Reading mutations in a minibinder against a Streptomyces HNH nuclease

Target HNH nuclease: MSMPSKWEIAQFWEQGRNRDEFAPHLSLVEPCCFACGWFSECWEEKTPRARWRRARLERAHIVPRSLGGPDTADNLLLLCRPCHEDSPDWADPRQMARWIATRAERPSKEVETFQAWFAAASEAPEFRDAVASVATEQNAQERVMDLLQGLMAQAGTHFAVGTSPGTRVAVLRTAAERIRSWDKHGMSDG

Starting 93-residue minibinder: GFMKLYKFLRSALEEFLAELRRAEEEGDASDEERESIRFGVSRAEQLLEQLEELEEEFESASSSDDVESVMKRLKQLIVAFFILDAAMDRAMR

Backbone model:
């Protein structure tokens, strides 16, 4: 009897009541490690079934086979290799669930990058003040977003790409200077 | 991936709304401060609605182009929240 496919394992957990306990990041659209949420880059595959088949995720037993664990979907997870290597090898399935809960709280690289921009804003009060001064004007959000994207491109970065803390703060301070000039622009002083 | 960014933004928006609602309830805010808080609440609620719609689109995505579009829009929502959060910092202090 062959083991369930990765697609069959994903479908089992997607429907299960214990989904949040054992697969907190599960989405049938996006193959991610059940524990850390690492995305297996397989977007060239056009269907979810094909993406799960090609995903660089390993089938990991909740209760190890050597300790009597079956090769059924209810005892199998999909983990990236680092998480599989770190996961507990123990007869009590609650230990796997607890370990997953701890690992699932880790931010992804993309989340960490956004968190770094929020931290940079805390260090740039002039940016916060400038944005606040125009916040209720029509199209302000769109204008500020376009400005930030342009300045980030000049720095060879964007919101989802890591860069130095100093560069992030410099981008925000430059944005503040530009936003303040919008007021001057309306007074024809260019 | 999508689910990590989605959970990050949803949690951040819910916390932001809770902070604004606490500031509204303190009762010593000026009329200007109350108007600013109402603006922030309205904008954050709009972002939450867009985020929920985007999650539905993600769950129904059938092609890599659909997923890339959904991911781009999610990142744009996070930037929109970043701008809103920066704008409202004085109102919450």

The binder's third helix lies along a largely nonpolar target surface that includes Phe114, Phe118, Phe127 and Val131. Its first helix reaches target His25 and Val111, and its second reaches target Ser27 and Glu30. All structures, gains, losses and ties described here are computed rather than measured.

Round 1. Claim: the I83K variant is a better binder than the starting design. Agree or disagree?

Result: Disagree; predicted binding is far worse. Binder Ile83, in helix 3, rests against target Val144, Met145 and Leu148, whereas lysine lies by Val131, Ala135 and Gln141. Placing a charge among mostly nonpolar neighbors is probably costly.

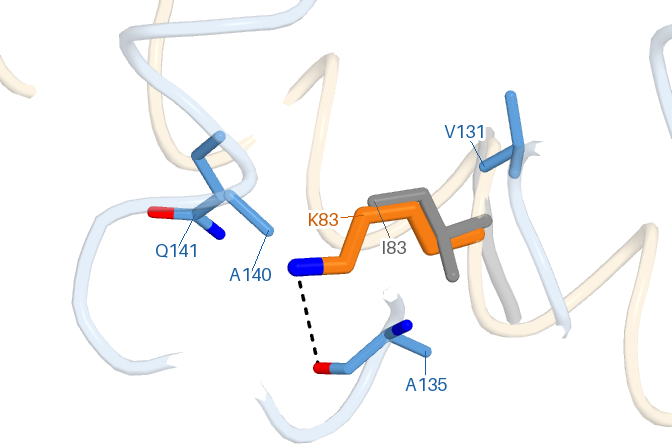
I83K is shown with the old side chain gray, the new one orange, and target Val131, Ala135, Ala140 and Gln141 blue. Each close-up shows one of several predicted models, with close polar atoms joined by dashes; the text counts only contacts that most of the models share.

Round 2. In your view, does F2Q/K7M/F39M/I83Q make the binder stick better?

Result: No, it makes predicted binding much worse. The binder shifts, and its positions 7 and 39 lose their contacts, though position 2 keeps its backbone hydrogen bond to target Glu30. Binder Gln83 trades isoleucine's nonpolar partners for hydrogen bonds to target Gln141 and the Val131 backbone. Polarity at 83 is again a suspect, but four mutations arrive together.

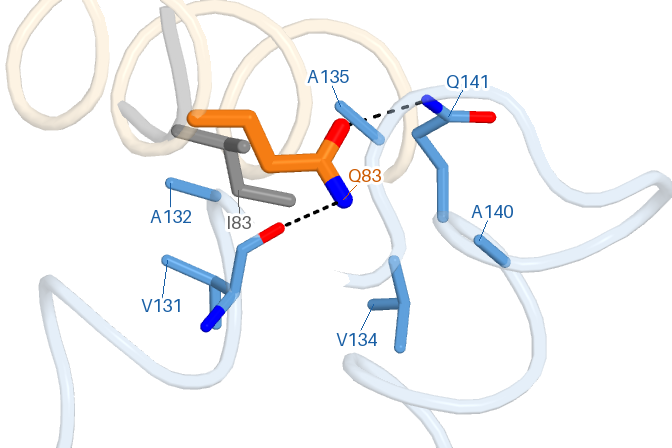
I83Q is shown near target Val131, Ala135 and Gln141.

Round 3. What would you expect F8Y to do to binding strength, if anything?

Result: Probably nothing; the prediction is about level. In helix 1, binder Tyr8 keeps phenylalanine's contacts with target Val111, Phe114 and Gln115 but loses Phe118. The retained ring may be enough.

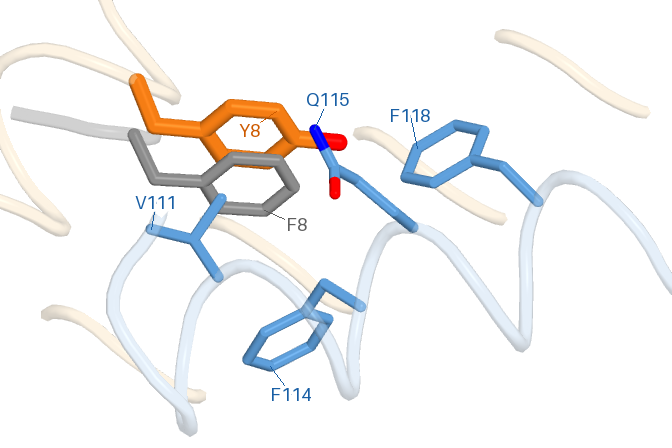
F8Y is shown with target Val111, Phe114, Gln115 and Phe118.

Round 4. Pick the word for the F58Y variant's binding: stronger or weaker?

Result: Stronger, by prediction. Binder Phe58, in helix 2, lies against target Ser27, Val29 and Glu30. Tyrosine adds a hydroxyl and hydrogen-bonds to Glu30, a plausible source of the gain, since carboxylates are good acceptors. Other polar links also appear, including binder Ser64 to target Arg51. F58Y is carried forward.

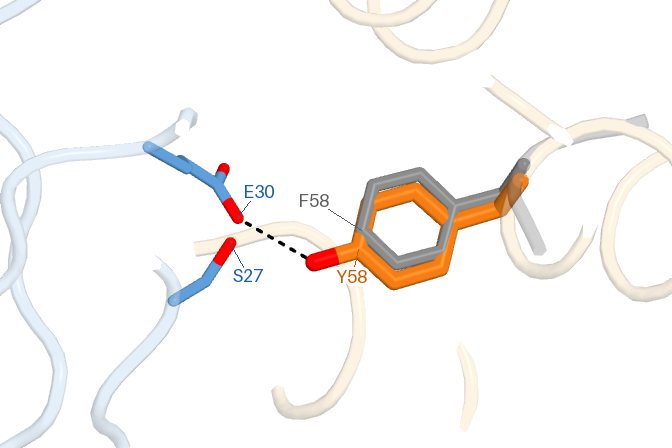
F58Y is shown beside target Ser27 and Glu30.

Round 5. Does K75S strengthen or weaken the complex?

Result: Neither, in the model. Binder Lys75, in helix 3, forms a salt bridge with target Glu41 and leans on Phe114, while serine only grazes that ring. The bridge may be worth little because water competes for both charges.

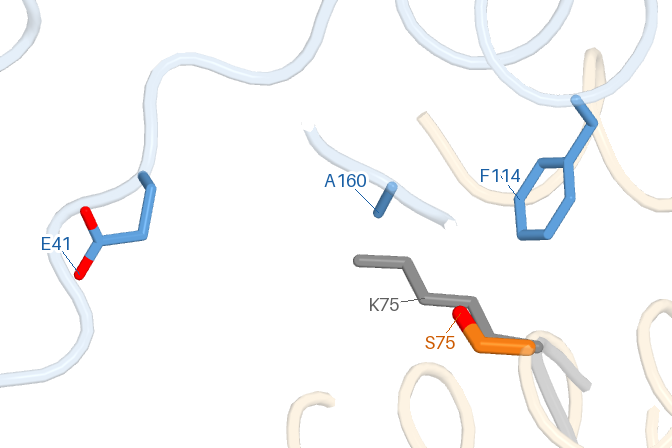
K75S is shown with target Glu41, Phe114 and Ala160.

Round 6. If the D85S variant were made, would it lose grip on the target?

Result: No, its predicted grip stays about the same. Binder Asp85, in helix 3, touches target Phe118, which serine scarcely reaches. A carboxylate is a poor partner for a nonpolar ring, so presumably little is lost.

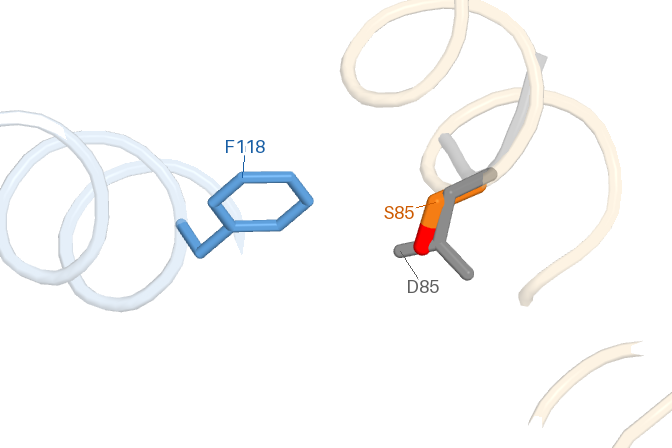
D85S is shown beside target Phe118.

Round 7. Claim: the F82Y variant binds better than the best design so far. Agree or disagree?

Result: Disagree; predicted binding is about equal. Binder Phe82, in helix 3, sits among target Trp117, Phe118, Ala121, Phe127, Leu148, Phe159 and Leu172. Tyrosine keeps Phe118, Ala121 and Phe127, adds Val131 and hydrogen-bonds to Arg128. The new contacts may offset the lost packing.

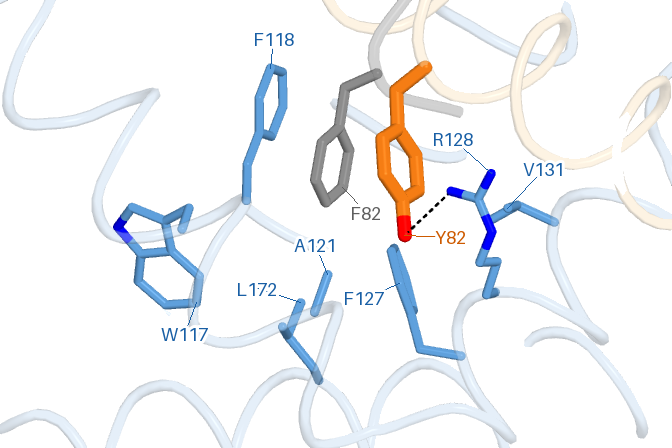
F82Y is shown among target Trp117, Phe118, Phe127 and Arg128.

Round 8. Would you say V67A helps the binder stick?

Result: No, computed binding stays roughly where it was. Binder Val67, early in helix 3, touches target Val29 and Trp43. The smaller alanine keeps only Trp43, suggesting that the Val29 contact is dispensable.

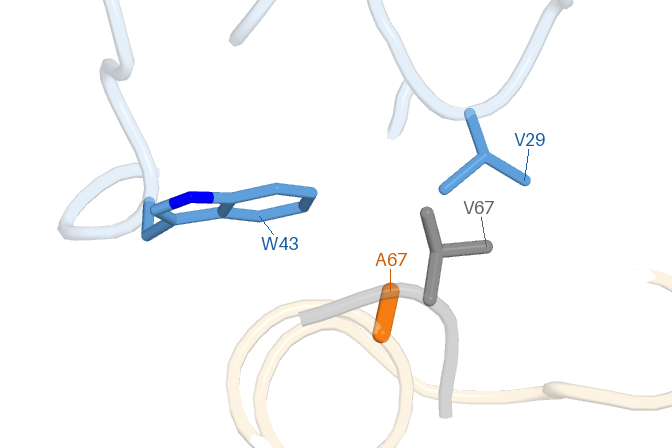
V67A is shown with target Val29 and Trp43.

Round 9. What effect on binding, if any, would you expect from F2R?

Result: It is predicted to weaken it. Binder Phe2, in helix 1, hydrogen-bonds through its backbone to target Glu30. Arginine makes a salt bridge there instead, while binder Tyr58 loses its bond to the same glutamate. The two side chains may be competing for one partner.

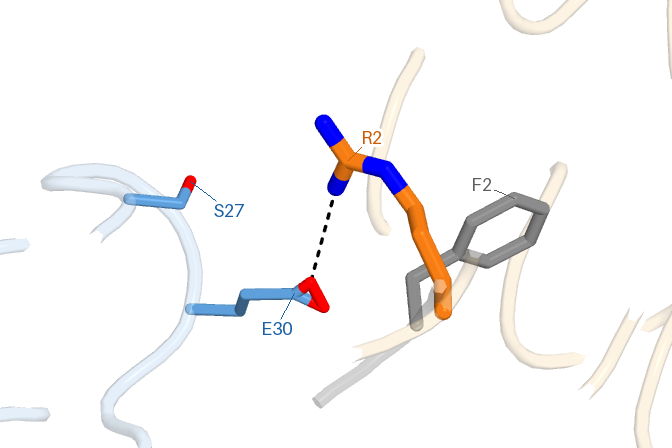
F2R is shown near target Ser27 and Glu30.

Round 10. Which word fits the Q76Y variant's binding: stronger or weaker?

Result: Neither; it is modelled as about equal. Binder Gln76, in helix 3, only brushes target Met145, and tyrosine settles against it. The contacts do not explain why the extra packing brings no gain.

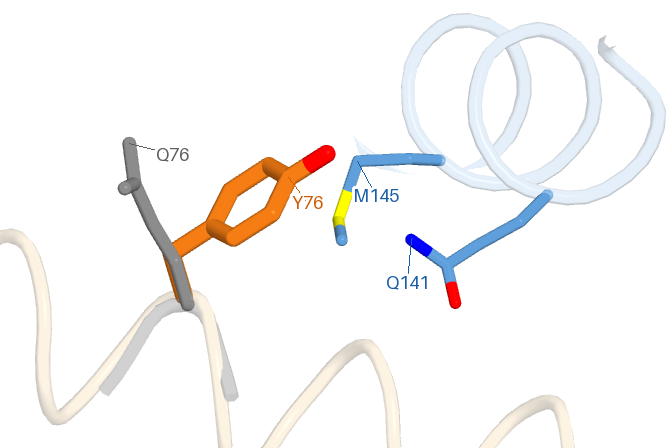
Q76Y is shown with target Gln141 and Met145.

Round 11. Does A87I strengthen or weaken the complex?

Result: It is predicted to do neither. Binder Ala87, in helix 3, touches target Val131, and isoleucine also reaches Ala135. There seems to be room for a larger nonpolar group but little reward.

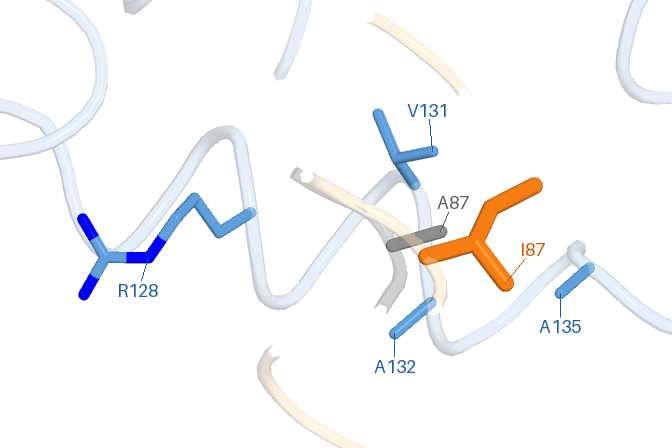
A87I is shown with target Arg128, Val131, Ala132 and Ala135.

Round 12. Would the F8R/Y58S/F82Y/R90M variant lose grip on the target?

Result: Yes, its predicted grip loosens greatly. No reliable bound arrangement emerges, so the new contacts are unknown. F8R puts a charge where a ring met target Val111 and Phe118, and Y58S removes the tyrosine that bonded to target Glu30. Either could hurt, but neither is isolated. F82Y alone is neutral, and binder Arg90 only skimmed target Asp129.

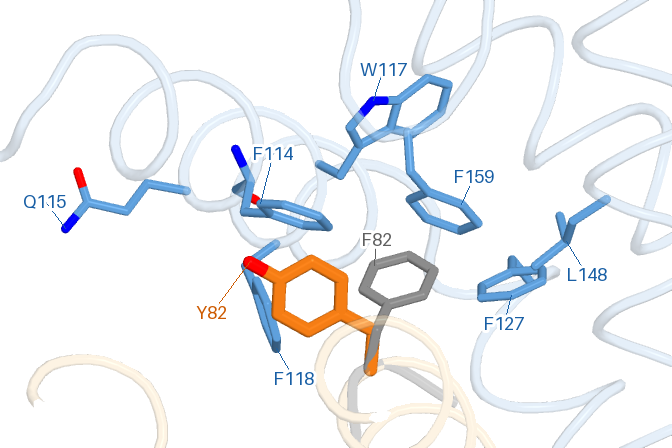
F82Y is overlaid on the earlier design's pose, near target Trp117, Phe118, Phe127 and Phe159.

Round 13. Claim: R43Q/Y58F/V67M/A87I improves on the best design so far. Agree or disagree?

Result: Disagree; predicted binding is worse. Helix 2 loses the hydrogen bonds from binder Arg43 to target Gln141 and from binder Tyr58 to target Glu30. Binder Met67 keeps target Trp43 but not Val29, and A87I is neutral alone. Undoing F58Y probably contributes, though the other mutations may too.

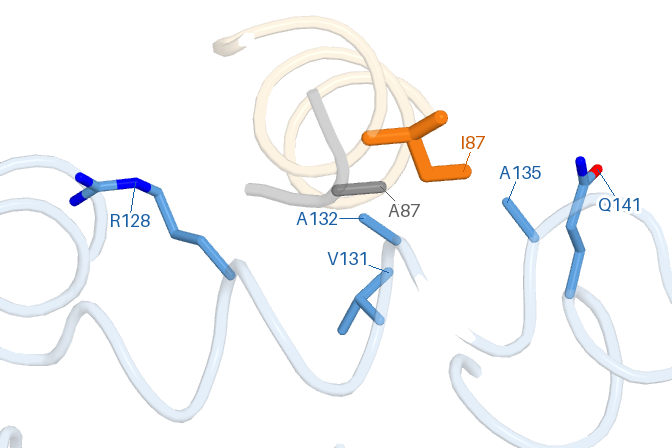
A87I is shown near target Val131, Ala135 and Gln141.

Round 14. In your view, does K7F/S63T/S64K/Q76L make the binder stick better?

Result: Yes, it improves predicted binding, and the pose shifts. Binder Phe7 meets target His25, where lysine had no steady partner. Binder Leu76 lies against target Gln141, Glu142 and Met145, a broader contact than glutamine's. Binder Lys64 exchanges serine's hydrogen bond to target Arg51 for contact with Trp43, while Thr63, in the binder's loop, grazes both. Better packing may explain the gain, but no single mutation can be credited. All four are carried forward.

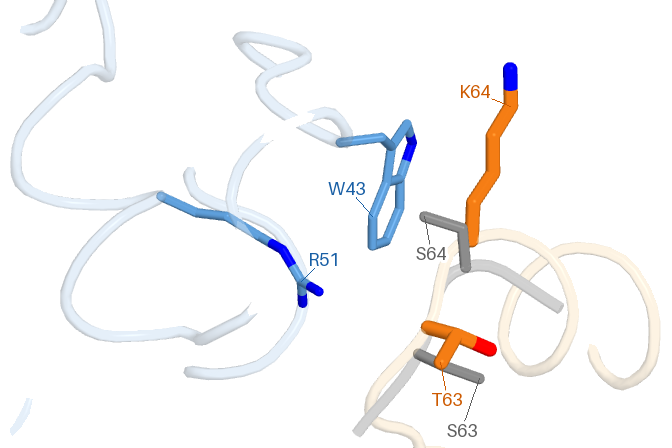
S63T/S64K is shown with target Trp43 and Arg51.

Round 15. What would you expect F39E/E59A/T63S/K64S to do to binding strength?

Result: Probably weaken it, according to the prediction. Binder position 39 has no steady contact either way, and E59A removes a like charge near target Glu14. Binder Ser63 loses threonine's light contacts, while Ser64 leaves target Trp43 to hydrogen-bond with Arg51 and the Lys46 backbone. Binder Met3 and Phe7 both lose target His25. Lost packing may outweigh the polar gains, but the cause is not isolated.

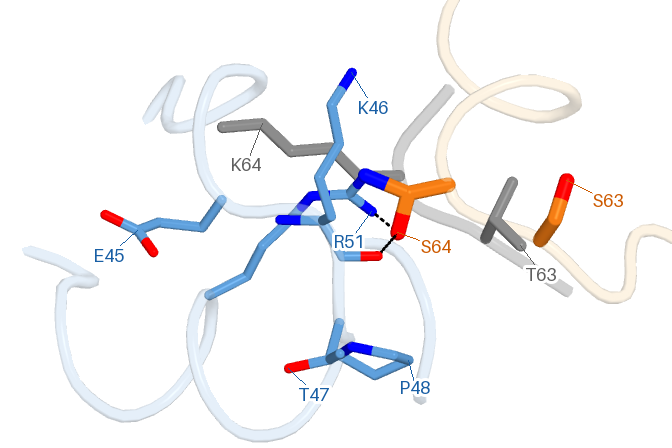
T63S/K64S is shown near target Lys46, Pro48 and Arg51.

The best design overall comes from round 14 and carries K7F/F58Y/S63T/S64K/Q76L: GFMKLYFFLRSALEEFLAELRRAEEEGDASDEERESIRFGVSRAEQLLEQLEELEEEYESASTKDDVESVMKRLKLLIVAFFILDAAMDRAMR

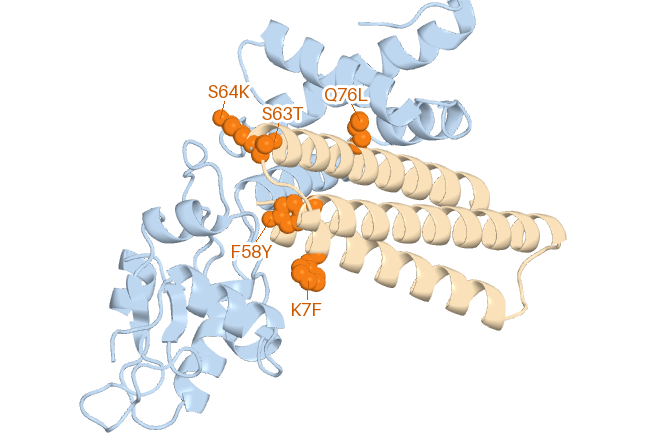
The final complex shows the target in pale blue, the binder in pale orange and the mutated side chains as orange spheres.

The predictions favor a nonpolar center, with aromatic rings at binder positions 8 and 82 around target Phe118, where either phenylalanine or tyrosine is tolerated individually, and isoleucine at 83. At the edge, they favor binder Tyr58 hydrogen-bonding to target Glu30 and, as a set, binder Phe7, Thr63, Lys64 and Leu76 near target His25, Trp43 and Met145.

The single mutations tried at binder positions 67, 75, 76, 85 and 87 make little predicted difference. The predictions argue against lysine at 83 and against an arginine at 2 that may compete for target Glu30. With less certainty, they also disfavor glutamine at binder position 83 and a charge at 8.